# Variants of a minibinder against an SMI1 / KNR4 family protein

The target was an SMI1 / KNR4 family (SUKH-1) protein from Bacteroidota.

Target sequence: MEELEEILLRLDFKKRNEKPKKTIEEIETLIKFQLPLDYKKFLENYMCFEGSVGKEYIQLWSLEELIETNINYGILDNLTKTIGIGGNGSNEFIAIELTEEHVYRIVLSPFIDLDKQYHIEIGTSFTDFLTRLETGKEWFENETE

Starting binder sequence: LSRFMRLLLKVFPKHKIAEPAFENFAKQFSAWLRSRGIDPDDLDLEEIDAKFSEFKKDLIASR

The predicted pose of the binder on its target:
């Protein structure tokens, strides 16, 4: 938690002045699994984010946007134990996935085909995801030189 | 709304493409077709569906 807060401050995330207009309970009831604690801290205390982190561009949706966005992009209808949390500004969305082992991971998933087989792990937690980006990790490996 | 786009709208639900992503992938798919010498307006519904399946495979494989 302290580590996440330091990262969010360095990245100039905008803090909320007021309570969020939706609750975590509403979201967890709809998606039928609990969100990880560090991500809940972000949702409750910060606004949406859009910008570069290291070498990549990200969008992170606010608590108020989560339900509508996940419905509108078909994420809840087509993927189990997965909630979209943002995008890369291009062809991919960022999501939290609860694995069969009951462990969270952060994944990059293609909007063009909603299928868990195409998920790429980009973090083991919300905090780790931001740390990897901040240290210069890229979405895709460069396979040619 | 062009003929190509009207037909593509009938293809997207089969491929699980949600409406908010439609314009972005329609633009990319159209460009992909033209790069292969194919005019999108020359394709019928079955051809669009088959070519879109090819496009999806290429897009995912390029990741």
């Amino acid at each position: 938690m302290e580590e996440l807060e330091e990262i969010l401050l360095r990245l100039d995330f905008k803090k909320r002045n007021e309570k969020p207009k939706k609750t975590i309970e509403e979201i967890e009831t709809l998606i039928k699994f609990q969100l990880p604690l560090d991500y809940k801290k972000f949702l409750e205390n910060y606004m949406c984010f859009e910008g570069s982190v290291g070498k990549e561009y990200i969008q992170l949706w606010s608590l108020e946007e989560l339900i509508e966005t996940n419905i509108n992009y078909g994420i809840l209808d087509n993927l189990t134990k997965t909630i979209g949390i943002g995008g890369n500004g291009s062809n991919e969305f960022i999501a939290i996935e609860l694995t069969e082992e009951h462990v969270y991971r952060i994944v990059l998933s293609p909007f063009i085909d909603l299928d868990k087989q195409y998920h790429i792990e980009i973090g083991t937690s919300f905090t780790d995801f931001l740390t990897r980006l901040e240290t210069g990790k890229e979405w895709f490996e460069n396979e040619t030189e | 709304l062009s003929r190509f786009m009207r037909l593509l709208l009938k293809v997207f639900p089969k491929h699980k493409i949600a409406e908010p992503a439609f314009e972005n992938f329609a633009k990319q798919f159209s460009a992909w077709l033209r790069s292969r010498g194919i005019d999108p307006d020359d394709l019928d519904l079955e051809e669009i569906d088959a070519k879109f399946s090819e496009f999806k495979k290429d897009l995912i494989a390029s990741r």

Every structure here was predicted, and every binding outcome was inferred from those predictions rather than measured.

## 1. Positions 21 and 25

The binder received A to S at position 21 and F to N at position 25, both in helix 2. A21 had grazed target Y73, while F25 had rested against target N91, F111 and I112. The pair was predicted to be highly detrimental to binding, so the starting design remained the template for further mutation. No reliable pose emerged. Polar side chains probably suited this largely hydrophobic patch poorly, although neither mutation was tested alone.

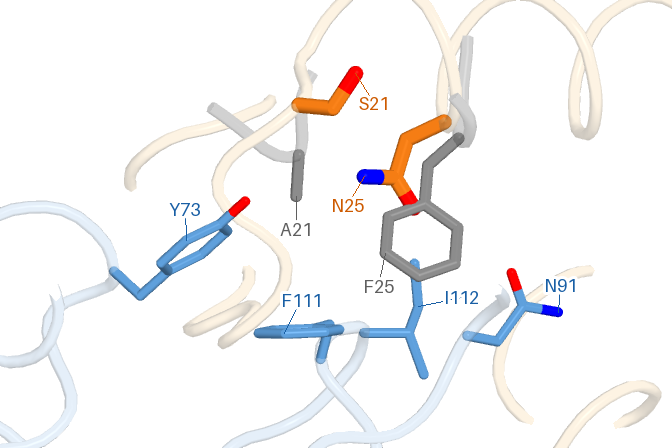
A to S at position 21 and F to N at position 25, laid onto the template's pose, with old side chains gray, new ones orange and target Y73, N91, F111 and I112 blue. The close-ups each come from a single predicted structure, whose polar contacts are dashed; the text counts only contacts that most of the models share.

## 2. Position 22

F to M at position 22 replaced a helix 2 residue that had no lasting contact with the target. When it was introduced, the modelled complex was about as tight as before, and the template was kept. M22 also stayed out of the interface. Binder K16 and A18 gained backbone hydrogen bonds to target L114 and F111, respectively, perhaps offset by losses that included the bond from binder N24 to target N91.

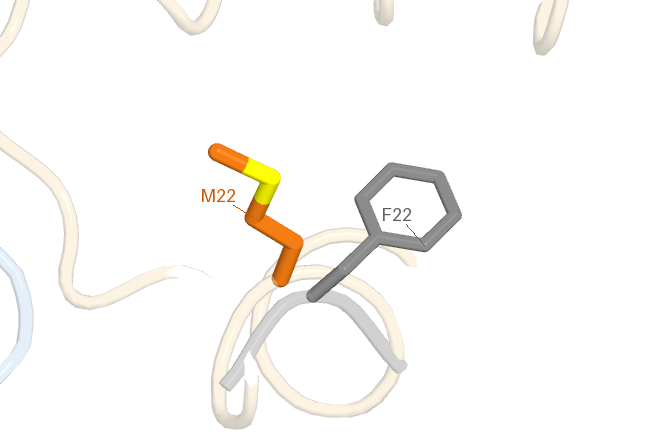
F to M at position 22, with no target residue close enough to draw.

## 3. Positions 28 and 63

This variant combined Q to R at position 28 with R to H at position 63. Q28, in helix 2, had hydrogen-bonded to target N91. The terminal R63 had formed a salt bridge with target E92, lain against target P110, I120 and F140, and hydrogen-bonded to the backbone of target Y118. In short, predicted binding was far worse, and both mutations were dropped. The binder could not be placed with confidence. Histidine, shorter and mostly uncharged, probably could not replace arginine, though R28 may also have interfered.

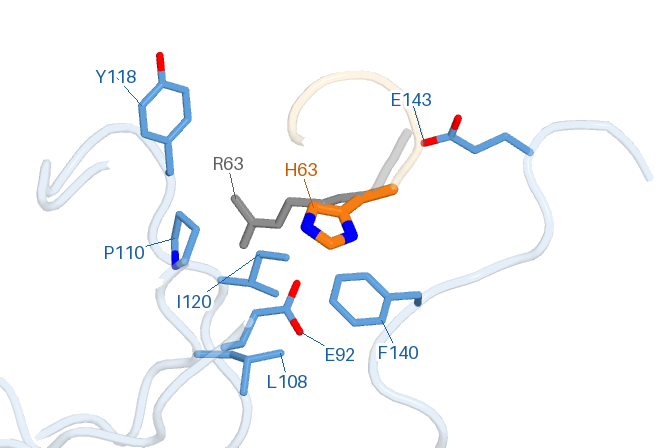
R to H at position 63, with target residues including E92, P110, Y118, I120 and F140.

## 4. Position 20

P to N at position 20 removed a helix 2 proline that had leaned on target N72 and Y73. Benchmarked against the template, the variant ranked lower for predicted binding and was set aside. N20 kept those neighbors and added a backbone hydrogen bond to target N72, while changes elsewhere matched those in variant 2. The contacts did not explain the decline, but proline's rigidity may have steadied the helix.

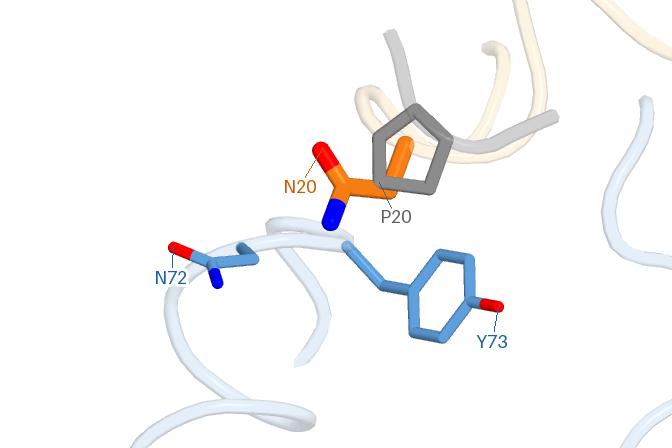
P to N at position 20, beside target N72 and Y73.

## 5. Positions 15 and 17

H to F at position 15, in helix 1, accompanied I to F at position 17, in the following loop. H15 had only brushed target I112, whereas I17 had packed against it. Had the pair been adopted, the target would have been held far more weakly, according to the prediction. No dependable pose was found. The larger rings may have crowded target I112, despite being hydrophobic like it.

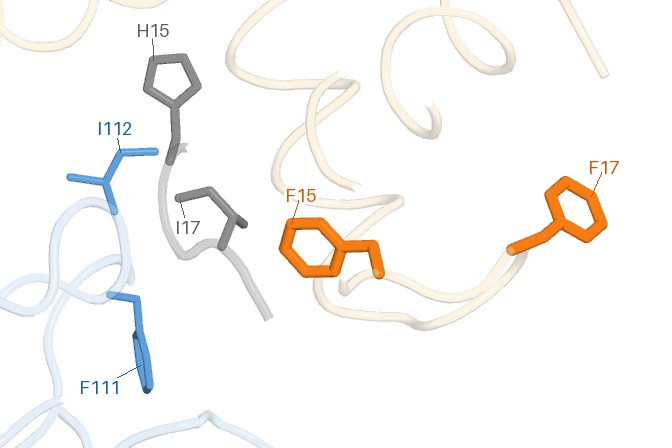
H to F at position 15 and I to F at position 17, laid onto the template's pose near target F111 and I112.

## 6. Positions 18 and 21

A to E at position 18 was paired with A to V at position 21. The binder's loop residue A18 had sat against target Y73, which A21 had scarcely reached. Applied to this binder, the combination was predicted to be very harmful to binding, and it was discarded. E18 hydrogen-bonded to target N72 and touched target Y73, while V21 met target Y73 and F111. However, binder I17 left target I112, and binder P20 left target N72 and Y73. The new contacts apparently came at the cost of unseating this stretch of the binder.

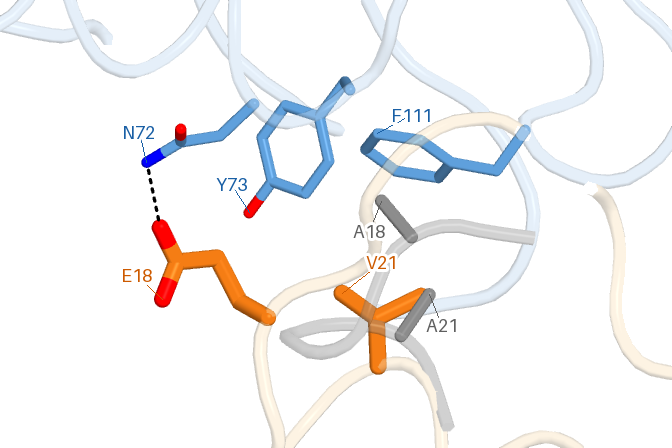
A to E at position 18 and A to V at position 21, with the old binder laid onto the new pose near target N72, Y73 and F111.

## 7. Positions 25 and 63

The mutations were F to Q at position 25 and R to K at position 63. F25 had covered target N91, F111 and I112, and R63 had paired with target E92 amid target P110, Y118, I120 and F140. When both were introduced, the predicted complex was much weaker, so the template stood. The pose was uncertain. Lysine preserved the charge, which suggested that the lost aromatic ring, arginine's flat guanidinium group, or both had mattered.

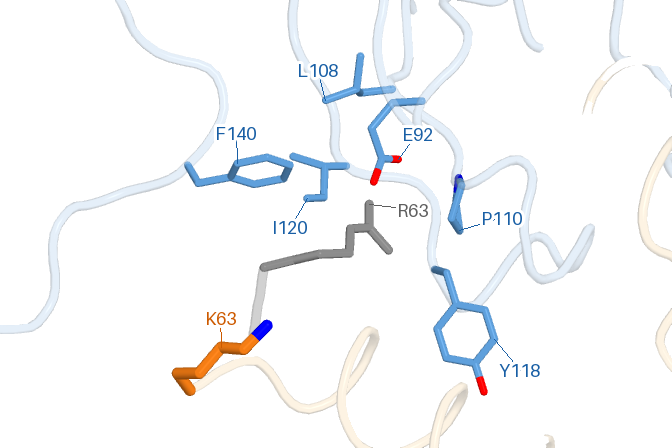
R to K at position 63, laid onto the template's pose among target residues including E92, P110, Y118, I120 and F140.

## 8. Position 21

A to V at position 21 was next made alone, enlarging the side chain that had just skimmed target Y73. In brief, better binding was predicted, and this variant became the template. V21 nestled against target Y73 and F111, although binder R63 lost its salt bridge with target E92 and its contact with target I120. Valine probably filled a gap beside the aromatic rings. The result also pointed to E18 as the damaging mutation in variant 6.

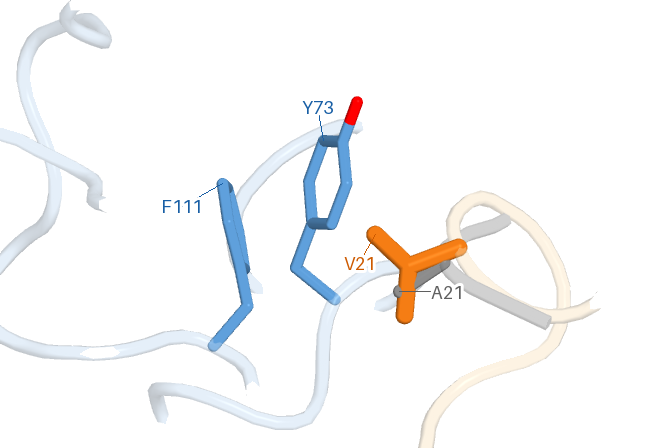
A to V at position 21, beside target Y73 and F111.

## 9. Position 10

K to P at position 10 altered a helix 1 residue without persistent target contacts. Compared with the template, the variant ranked far lower for predicted binding and was rejected. P10 had no steady partner either, but binder I17 parted from target I112, and binder P20 from target N72 and Y73. Proline cannot donate a helical backbone hydrogen bond, so it plausibly distorted the helix and displaced the binding segment beyond it.

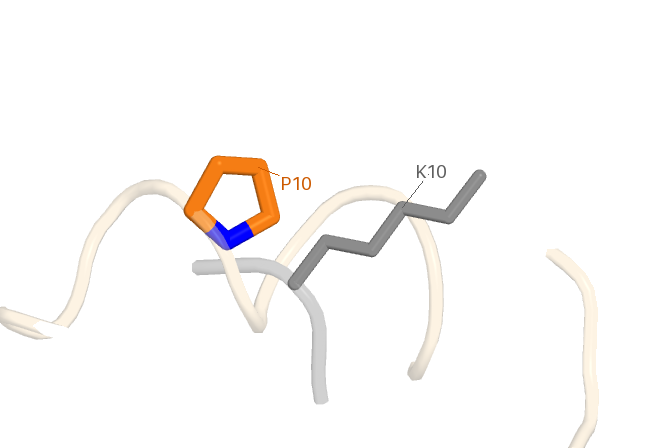
K to P at position 10, with no target residue within drawing range.

## 10. Position 21

V to I at position 21 added a carbon to the side chain lying against target Y73 and F111. If adopted, it was expected to loosen the hold on the target, so valine stayed. I21 touched the same rings, but binder N24 lost its hydrogen bond to target N91. The space seemed to suit valine, with alanine too small and isoleucine large enough to nudge the helix.

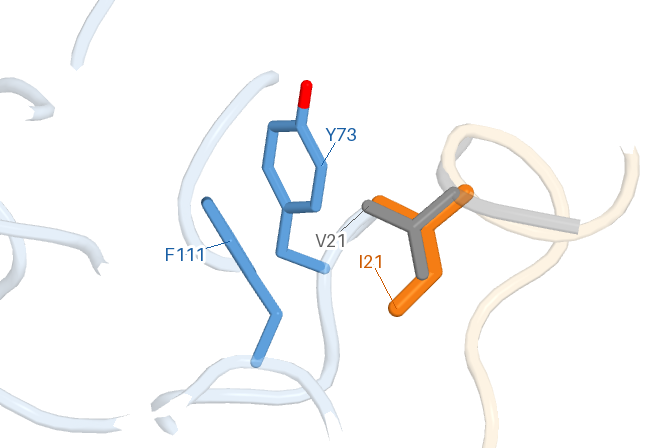
V to I at position 21, next to target Y73 and F111.

## 11. Positions 25 and 55

F to L at position 25 came with F to R at position 55. F25 had contacted target N91, F111 and I112, and F55, in helix 3, had lightly touched the last of these. Together the mutations were predicted to be severely detrimental to binding, and neither was kept. No convincing pose resulted. Leucine may have covered too little surface, or arginine may have brought an unwelcome charge into nonpolar surroundings.

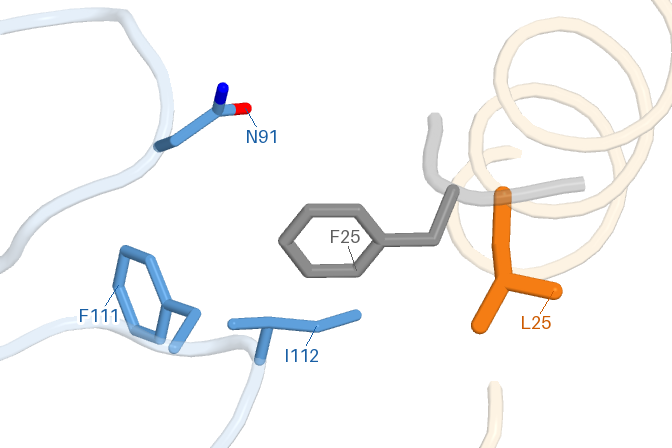
F to L at position 25, laid onto the template's pose beside target N91, F111 and I112.

## 12. Position 27

K to E at position 27 reversed the charge of a helix 2 residue with no stable target partner. When it was introduced, the computed complex was essentially no different in strength, and the template was retained. E27 likewise did not engage the target, which probably explained why its charge mattered little.

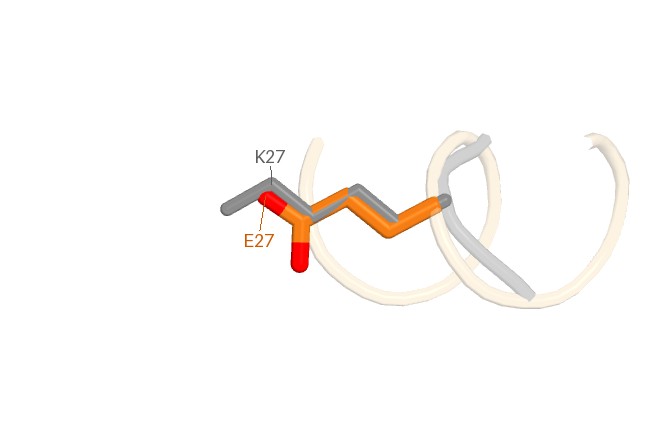
K to E at position 27, with no target residue near enough to show.

## 13. Position 50

A to T at position 50 changed a helix 3 residue outside the interface. The prediction, in short, was little or no change in binding, and the mutation was not carried forward. T50 formed no lasting target contact, and the site apparently tolerated a small, branched polar side chain.

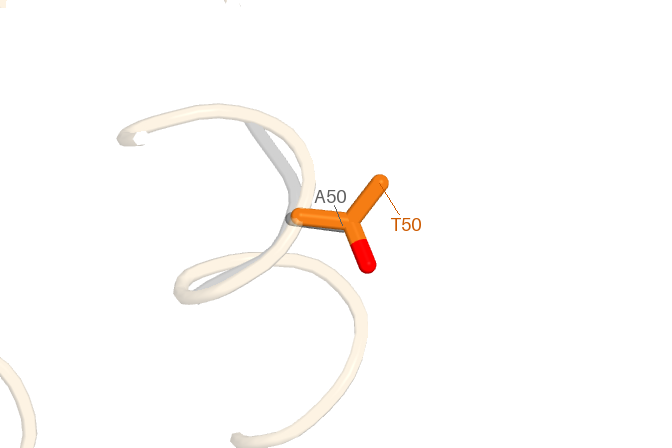
A to T at position 50, too far from the target for its residues to be drawn.

## 14. Positions 25 and 56

F to W at position 25 was combined with K to R at position 56. F25 had lain against target N91, F111 and I112, while K56, in helix 3, had flanked target I112 and formed a salt bridge with target D113. Set against the template, the variant ranked much lower for predicted binding and was dropped. Its placement was unreliable. Both mutations conserved chemical character but added bulk, so either may have overfilled the space around target I112.

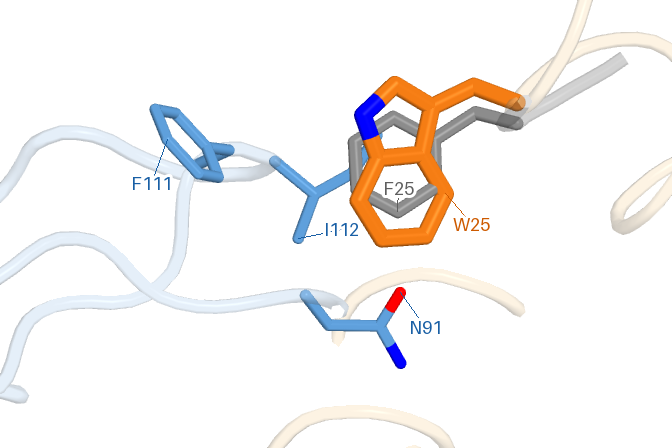
F to W at position 25, with target N91, F111 and I112.

## 15. Positions 17 and 56

This variant carried I to A at position 17 and K to E at position 56. Both original residues had pressed against target I112, and K56 had also paired with target D113. Had these mutations been adopted, the predicted hold on the target would have been far weaker. No trustworthy pose was obtained. Alanine probably removed hydrophobic cover, and glutamate may have repelled target D113, but their effects could not be separated.

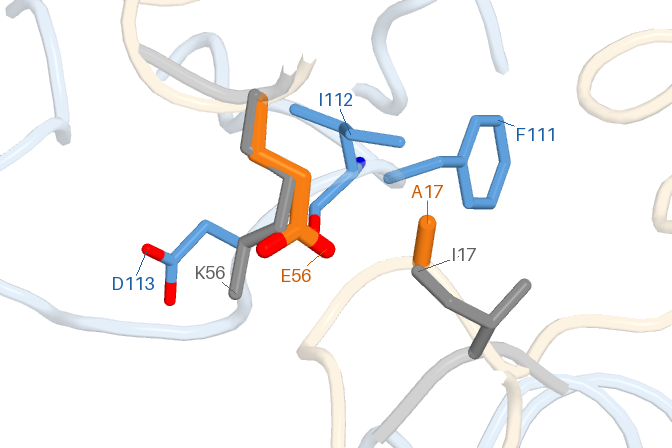
I to A at position 17 and K to E at position 56, laid onto the template's pose near target F111, I112 and D113.

## 16. Positions 8 and 13

L to A at position 8 and P to K at position 13 replaced helix 1 residues that had no consistent contact with the target. Applied to this binder, the pair was predicted to be beneficial for binding, and it entered the template. Neither new residue engaged the target, yet binder R63 regained its salt bridge with target E92 and packed against target E92 and I120. The benefit was presumably indirect. Removing proline may have made helix 1 more regular, though neither mutation could be credited alone.

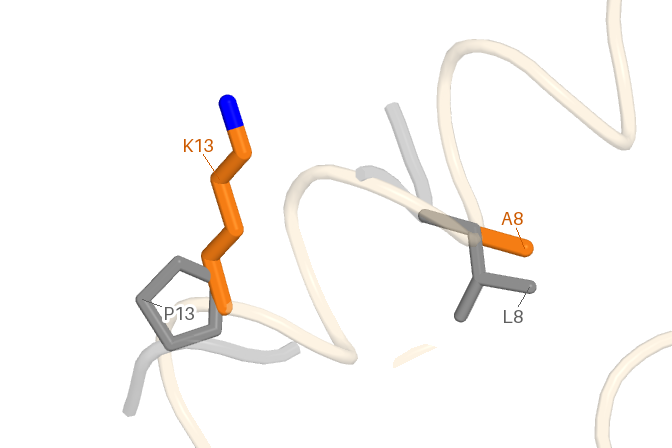
L to A at position 8 and P to K at position 13, with no target residue close enough to appear.

## The final design and what the target favored

Variant 16 was the best overall, carrying L to A at position 8, P to K at position 13 and A to V at position 21. It ranked far above the starting design for predicted binding, and its interface was modelled with confidence.

Final binder sequence: LSRFMRLALKVFKKHKIAEPVFENFAKQFSAWLRSRGIDPDDLDLEEIDAKFSEFKKDLIASR

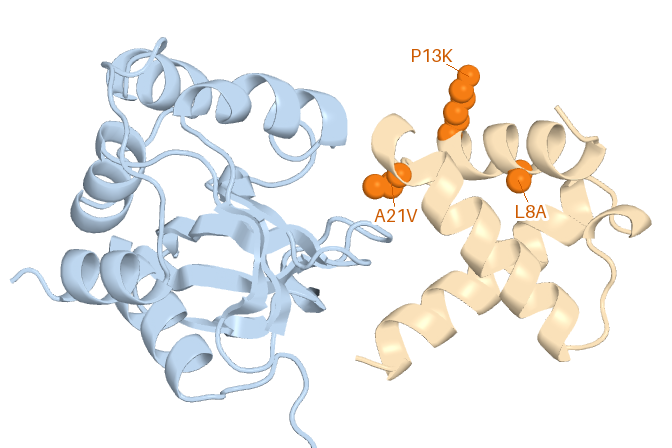
The whole final complex, with the target pale blue, the binder pale orange and side chains that differ from the start as orange spheres.

The predictions favored a close hydrophobic fit around target I112, supplied by binder I17, F25, F52, L59 and I60. Every variant that replaced F25 fared far worse, although each carried a second mutation. Against target Y73, the preferred binder residues were a small A18, a rigid P20 and a medium-sized V21, which also reached target F111.

The favored design edged this surface with polar contacts. The amides of binder N24 and Q28 hydrogen-bonded to target N91, while the positive charges of binder K56 and R63 paired with target D113 and E92, respectively. R63 also lay against target P110, I120 and F140.

The predictions argued against proline at binder position 10, glutamate at 18, asparagine at 20 and isoleucine at 21. On the less certain evidence of paired mutations, they also favored keeping binder R63 and avoiding added bulk, lost hydrophobic cover or reversed charge around target I112 and D113.